Shaping a nanobody against a Brevundimonas SPOR domain

A tryptophan on one of the target's strands offers a broad aromatic face to a binder. Around it, the site takes in neighbouring strands, loops and a helix bearing a second tryptophan. The target is a SPOR domain-containing protein from Brevundimonas, and the binder is a nanobody. All structures and changes in binding described here are computed, and none has been checked by measurement.

Target sequence: PAREPARTAARAPAGRWAVQVGAFRDEKVANDWLTELNRRFRTQFAAAERNVQTAGDWYRSRFTGLTETGAKSACEALAERRVTCMVIGPD

Starting nanobody: QVQLVESGGGLVQPRGSLRLSCAASGFTLSSNEVSWYRQAPGKEREMVSTIVTGLGYTNYSDSVKGRFTISRDNAKNTVYLHMNSLKPEDTAVYYCNAPFFPHEPWGQGTQVTVSS

Computed backbone of the complex, before any changes:
């Protein structure tokens, strides 16, 4: 029987850092913002997951799964374009 | 200090125009739902218009559609409400609100009075 080639499901080293790039009262808007920023900043977010975190009446737009360096450099890049970005450490 | 300051209100004749300003300080209006509300004496506050600053989405209440336009100026960190064809029933204190987690800043309001 043919041997299946070695394959890993693991991503590149997963980080536990995130960035929050917006907070909205509308979930669709929160998702649309993540989609737009993922397109505009593909290099910074290529390895990130997109998550909308619900907190009370808020839908918070986050890129998760980043390293510490990745999160900080992503927020530096967003700041150059006047886009709000907050680094979130592991909890 | 996260702050919103409304300005541009005043007394105007019917069918007149005004431009209200909502200037933000302490944060950048890049990814906010910025809304104008108004409250006339003895009435509940009502939504007038909303803009999603990062995406440019706009929405208007039925009572102002076609007469009011919401816009933004990124360089001035300001959202505007352009009010045309004003009516006496538009008389109210106008407030802007730009939720920015965990803050929910409101401005102090600006009075718009449309004389009859």
């Amino acid at each position: 029987p043919a041997r299946e080639p070695a394959r890993t499901a693991a991503r590149a080293p997963a980080g536990r850092w995130a960035v929050q790039v917006g907070a909205f009262r509308d979930e669709k808007v929160a998702n649309d913002w993540l989609t737009e920023l993922n397109r505009r900043f593909r290099t910074q977010f290529a390895a990130a997951e997109r998550n909308v975190q619900t907190a009370g009446d808020w839908y918070r737009s986050r890129f998760t799964g980043l390293t510490e360096t990745g999160a900080k450099s992503a927020c530096e890049a967003l700041a150059e374009r006047r886009v709000t970005c907050m680094v979130i450490g592991p909890d | 200090q996260v702050q919103l300051v409304e300005s541009g209100g005043g007394l105007v004749q019917p069918r007149g125009s005004l431009r209200l300003s909502c200037a933000a300080s302490g944060f950048t209006l890049s990814s906010n739902e910025v809304s104008w509300y108004r409250q006339a004496p003895g009435k509940e506050r009502e939504m007038v218009s909303t803009i999603v600053t990062g995406l440019g989405y706009t929405n208007y209440s039925d009572s102002v559609k076609g007469r009011f336009t919401i816009s933004r100026d990124n360089a001035k960190n300001t959202v505007y409400l352009h009010m045309n064809s004003l009516k006496p029933e538009d008389t109210a204190v106008y407030y802007c609100n730009a939720p920015f987690f965990p803050h929910e800043p409101w401005g102090q309001g600006t009075q718009v009075t449309v004389s009859s």

Residues are numbered sequentially along each chain, without an antibody numbering scheme. Each round mutates the working design, the best so far, and is judged against it. Mutations always belong to the binder.

Round 1. Does the S31D/E104K variant still hold onto the target as well as before? Prediction: No, it holds on less well. In CDR1, the binder's Ser31 hydrogen-bonds to the backbone of target Val21 and rests against Trp33, while Glu104 in CDR3 only grazes target Trp58. The variant has no reliable modelled pose. Aspartate may be poorly suited to a spot between backbone and an aromatic ring, but the charge reversal at 104 could also contribute.

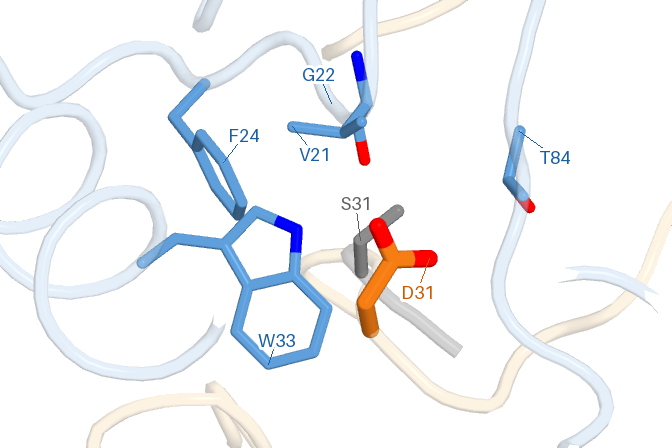
S31D laid onto the earlier pose near target Val21, Trp33 and Thr84, with the old side chain gray, the new one orange and target residues blue. Here and below, any dashes link polar atoms that lie close in one sampled model; the text goes by what most predictions agree on, which may be fewer bonds.

Round 2. Does S31T/E104G sacrifice binding strength? Prediction: Yes, strength is sacrificed. Threonine keeps the hydroxyl of the binder's Ser31 but adds a methyl group, which might crowd the approach to target Val21 and Trp33. Glycine removes the side chain at 104 and loosens the backbone. With no dependable pose, the two effects cannot be separated.

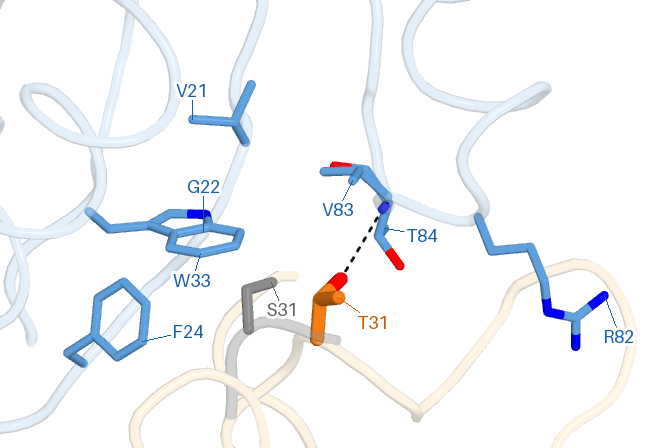
S31T near target Val21, Phe24, Trp33 and Thr84.

Round 3. Does G54L/E104N compromise recognition of the target? Prediction: Yes, recognition is severely compromised. The binder's Gly54 in CDR2 only brushes target Trp33, and Glu104 only brushes Trp58, so these contacts do not explain the loss. The variant cannot be placed with confidence. Leucine may lack room, or the loop may need a backbone shape that glycine adopts more easily.

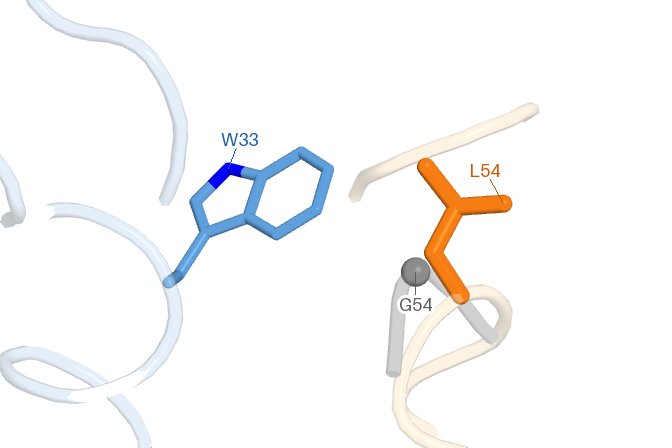
G54L beside target Trp33.

Round 4. True or false: P99M/F101L would cost the binder some of its binding to the target. Prediction: True, binding is lost. In CDR3, Pro99 lies against target Trp58 and Phe101 against target Arg60. The replacements stay hydrophobic, yet no convincing pose emerges. Leucine lacks the flat ring that suits an arginine neighbour, and methionine is far more flexible than proline, so either could matter.

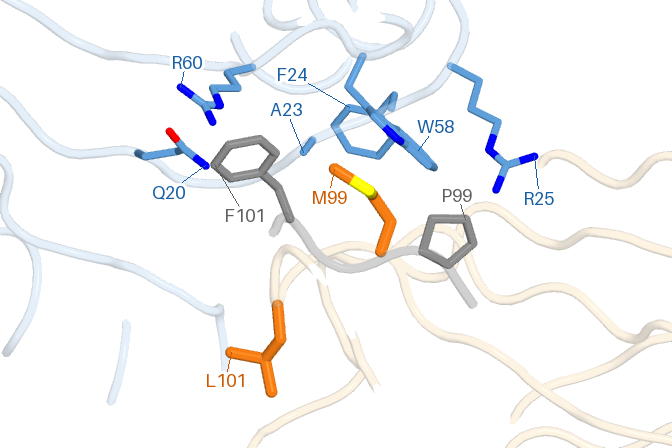
P99M/F101L near target Ala23, Arg25, Trp58 and Arg60.

Round 5. Is the interaction with the target likely to be reinforced by N32D/E33R? Prediction: No, it is likely to be badly undermined. In CDR1, Asn32 hardly meets target Phe24, whereas Glu33 lies against Phe24 and Arg25 and hydrogen-bonds to the Arg25 backbone. The variant's pose is uncertain. An arginine facing target Arg25 is a plausible source of repulsion, though the new charge at 32 may add to the damage.

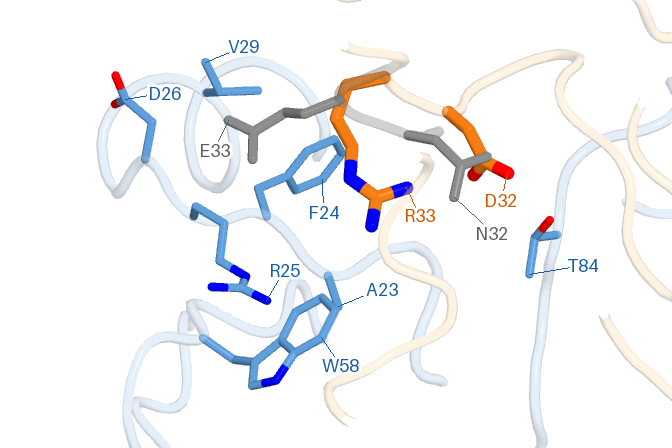
N32D/E33R laid onto the earlier pose near target Phe24, Arg25, Asp26 and Thr84.

Round 6. Would T28S/P99V strengthen how the binder grips the target? Prediction: No, binding stays roughly where it was. The binder's Thr28 in CDR1 skims target Arg82 and Thr84, and serine skims only Arg82. Val99 keeps the contact that proline makes with Trp58 and also reaches Ala23, while the binder's Glu104 settles against Trp58. Position 99 appears to tolerate a branched side chain, but with no net gain the starting nanobody remains the working design.

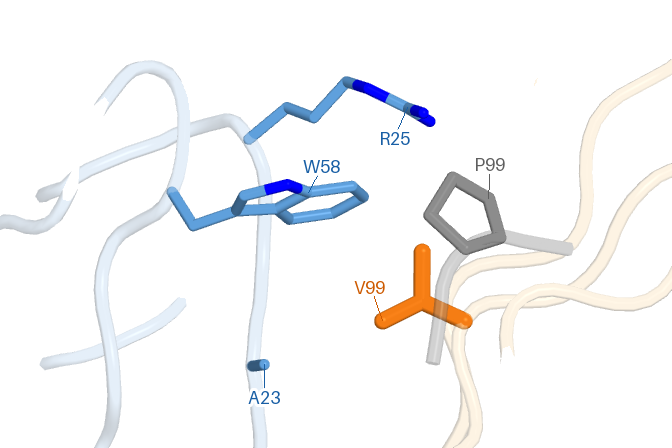
P99V near target Ala23, Arg25 and Trp58.

Round 7. Does the E33W/L55F variant still hold onto the target as well as before? Prediction: No, its hold is weaker. Tryptophan replaces the binder's acidic side chain beside target Phe24 and Arg25. In CDR2, phenylalanine replaces a leucine that sits on the target helix at Asp32, Trp33 and Glu36. No trustworthy pose results, and either rigid ring may be too bulky for its place.

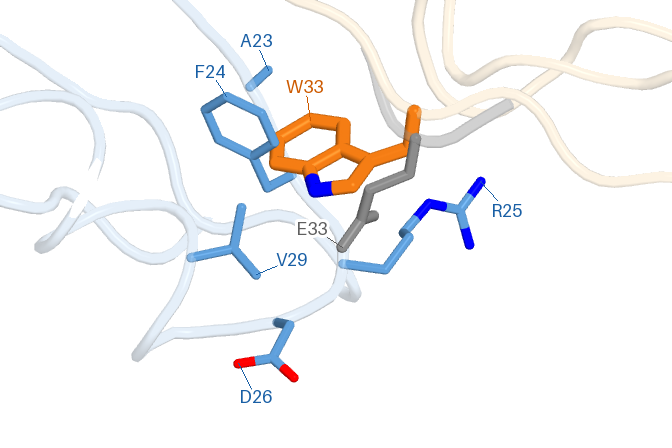
E33W laid onto the earlier pose near target Phe24, Arg25 and Val29.

Round 8. Does E33V sacrifice binding strength? Prediction: Yes, a great deal of strength is sacrificed. This single mutation isolates the binder's position 33, and it leaves no credible pose. Valine is short and nonpolar, so it can neither make a side-chain hydrogen bond nor complement the charge of target Arg25. With small, aromatic and basic replacements all faring poorly, the likely requirement is glutamate's combination of reach and negative charge.

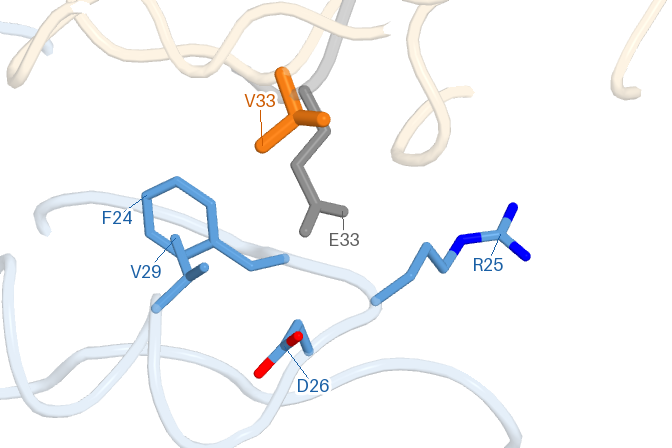
E33V laid onto the earlier pose near target Phe24, Arg25, Asp26 and Val29.

Round 9. Does L55M/H103V compromise recognition of the target? Prediction: Yes, recognition is compromised. The binder's His103 in CDR3 has no lasting target contact, while Leu55 covers Asp32, Trp33 and Glu36 on the helix. The variant does not settle into a clear pose. Leucine's compact, branched shape may fit the helix better than methionine or phenylalanine, although an effect of Val103 on CDR3 shape is also possible.

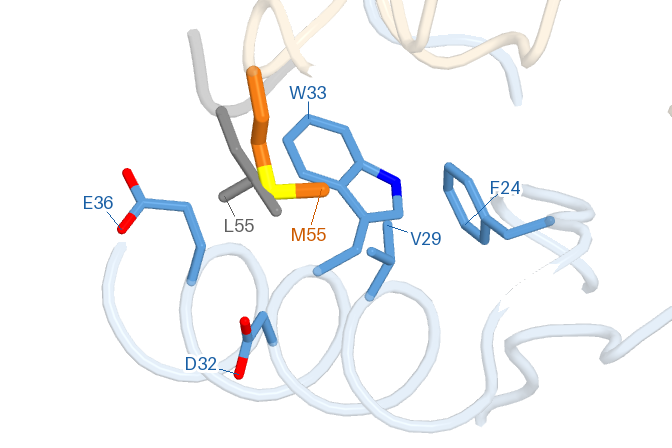
L55M near target Asp32, Trp33 and Glu36.

Round 10. True or false: S30D/E33F would cost the binder some of its binding to the target. Prediction: True, and the loss is large. Ser30 in CDR1 hydrogen-bonds to the backbone of target Thr84, and aspartate cannot donate a bond as its hydroxyl can. Phenylalanine again removes the acid beside target Arg25. The pose is unreliable, and since changing Glu33 alone can cause a large predicted loss, this round says little about Ser30.

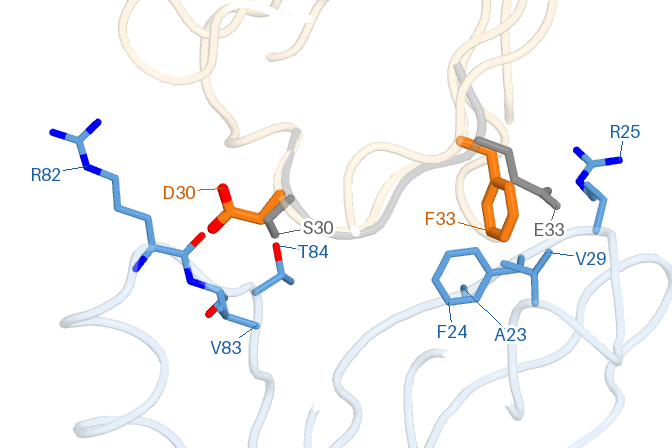
S30D/E33F laid onto the earlier pose near target Phe24, Arg25, Arg82 and Thr84.

Round 11. Is the interaction with the target likely to be reinforced by P99Q? Prediction: Yes, likely reinforced. Where the binder's proline lies only on target Trp58, glutamine also reaches Arg25, resting against it and hydrogen-bonding to its backbone. Glu33 gives up those same contacts with Arg25. Elsewhere, the binder's Ser30 meets target Val83, its Phe101 meets Ala23, and its Gly54 backbone bonds to Arg40. Bridging Trp58 and Arg25 probably helps, and P99Q enters the working design.

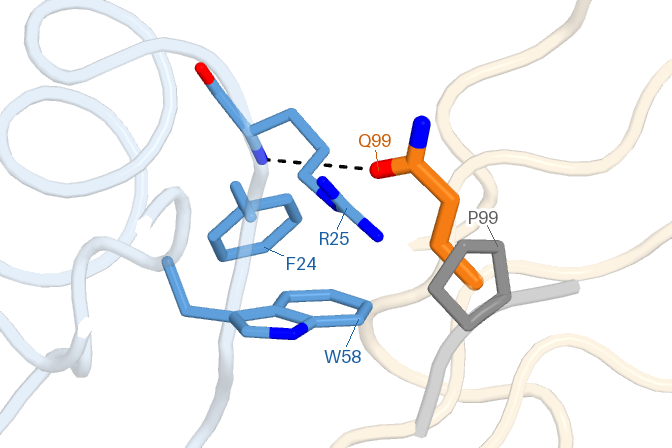
P99Q near target Phe24, Arg25 and Trp58.

Round 12. Would S31T/F101Q strengthen how the binder grips the target? Prediction: No, it greatly weakens the grip. The binder's Phe101 now lies against target Ala23, Ala55, Trp58 and Arg60, a patch that polar glutamine probably covers poorly. Threonine again adds bulk at 31, beside target Val21 and Trp33. No firm pose is found, and both mutations remain suspects.

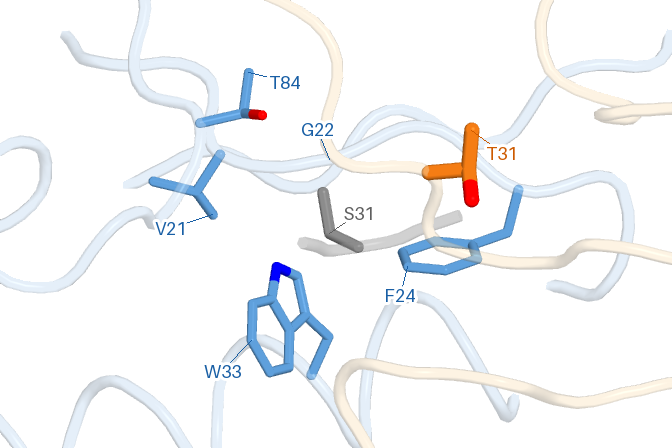
S31T laid onto the earlier pose near target Val21, Phe24, Trp33 and Thr84.

Round 13. Does the N32L/Q99I variant still hold onto the target as well as before? Prediction: Yes, and even better. Ile99 gives up glutamine's hydrogen bond but nestles against target Ala23, Phe24, Arg25 and Trp58, suggesting that snug nonpolar packing can stand in for that bond. Leu32 trades a faint touch on Phe24 for one on Thr84.

CDR1 also rearranges its contacts. The binder's Ser31 takes over from Ser30 against target Val83 and the Thr84 backbone, Ser30 bonds to the Arg82 backbone, and Thr28 loses a backbone bond to Thr84. Neither mutation can claim the gain alone, and both are carried forward.

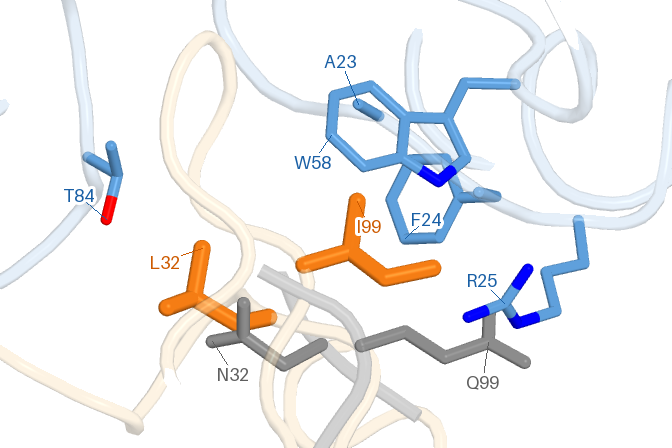
N32L/Q99I near target Ala23, Phe24, Arg25, Trp58 and Thr84.

Round 14. Does T53I/P102F sacrifice binding strength? Prediction: No, strength improves greatly. Position 53 in CDR2 makes no stable target contact before or after. In CDR3, Pro102 only grazes target Trp58, whereas Phe102 lies on Arg60 and Met86, both good partners for an aromatic ring. The binder's Phe101 moves from Trp58 and Arg60 to Thr84 and Cys85, and its Glu33 forms a salt bridge with Arg25. The wider aromatic coverage is a plausible cause, though Ile53 may help indirectly. Both mutations join the working design.

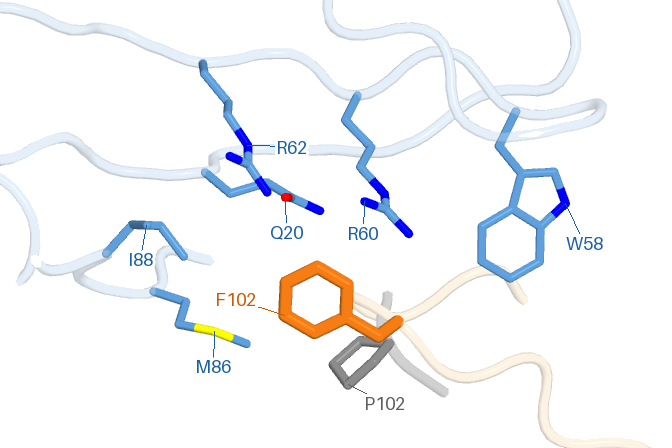
P102F near target Trp58, Arg60, Met86 and Ile88.

Round 15. Does F100R compromise recognition of the target? Prediction: No, recognition is essentially unaffected. The binder's Phe100 rests on target Thr84, while arginine finds no steady partner, and the salt bridge between binder Glu33 and target Arg25 disappears. The contacts do not explain why this costs so little, but the ring at 100 seems dispensable. The working design keeps Phe100.

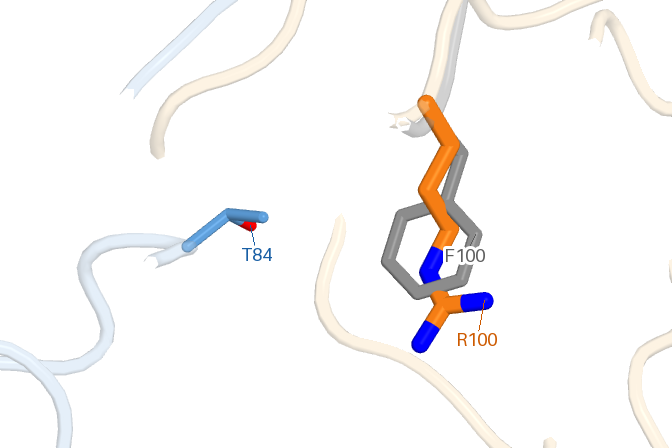
F100R beside target Thr84.

Round 16. True or false: L32Y would cost the binder some of its binding to the target. Prediction: True, much of the binding is lost. The binder's Leu32 now packs against target Thr84, which tyrosine only skims. Ser31 loses target Val83 and Phe100 loses Thr84, although Phe102 gains Ile88. The larger ring probably disturbs how CDR1 and CDR3 sit together on this loop, and Leu32 stays.

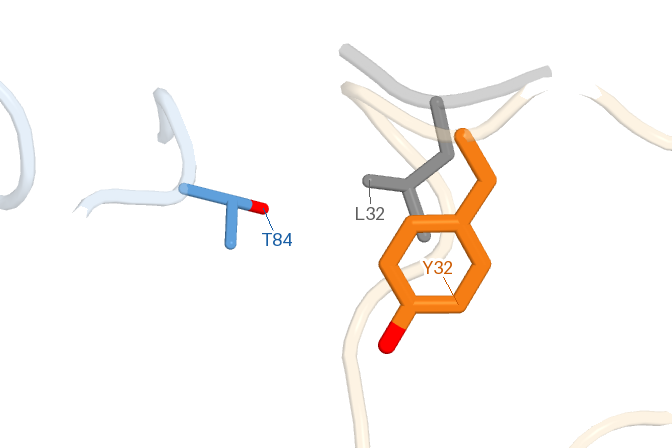
L32Y beside target Thr84.

Round 17. Is the interaction with the target likely to be reinforced by S31E? Prediction: No, likely undermined. The binder's Ser31 touches target Trp33 and Val83 and hydrogen-bonds to both the backbone and side chain of Thr84. Glutamate keeps the packing and forms a salt bridge with Arg40, to which the binder's Gly54 backbone also bonds. However, the bonds to Thr84 vanish, as does the Leu32 contact there. The new ion pair apparently cannot replace a small, well-placed hydroxyl, so Ser31 stays.

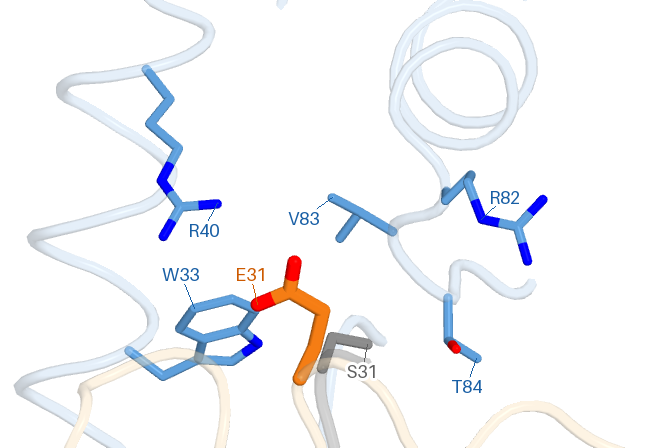
S31E near target Trp33, Arg40, Val83 and Thr84.

The best design overall comes from round 14 and differs from the start by N32L/T53I/P99I/P102F. Its modelled interface is confident, and it is predicted to bind far better than the starting nanobody.

Final nanobody: QVQLVESGGGLVQPRGSLRLSCAASGFTLSSLEVSWYRQAPGKEREMVSTIVIGLGYTNYSDSVKGRFTISRDNAKNTVYLHMNSLKPEDTAVYYCNAIFFFHEPWGQGTQVTVSS

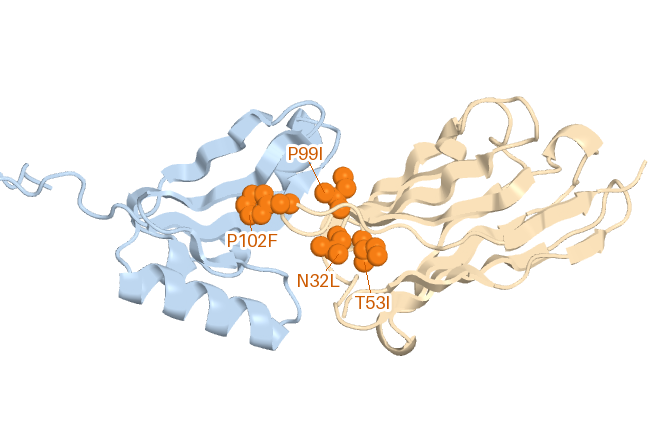
The final complex, with the target pale blue, the binder pale orange and side chains that differ from the start as orange spheres.

What does this target want from a binder? In CDR1, the predictions favor glutamate at 33 beside target Phe24 and Arg25, a small serine at 31 for hydrogen bonding to Thr84, and leucine over tyrosine at 32. Ser30 adds a bond to the target's Arg82 backbone. In CDR2, the favored design keeps Val52 on target Phe24 and Val29, Leu55 along the helix at Trp33, and Tyr57 bonded to target Asp32, although 52 and 57 are never varied.

In CDR3, the predictions favor a side chain at 99 that spans target Arg25 and Trp58, with isoleucine in the best design, and aromatic rings at 101 and 102 covering target Thr84 to Met86 and Arg60. Binder Glu104 pairs with Arg25 and rests on Trp58, while position 100 looks tolerant. The clearest things to avoid are removing the acid at 33, enlarging or charging 31, and placing tyrosine at 32. Changes at 54, 55, 101 and 104 also accompany predicted losses, but only in paired mutations, so those warnings are less certain.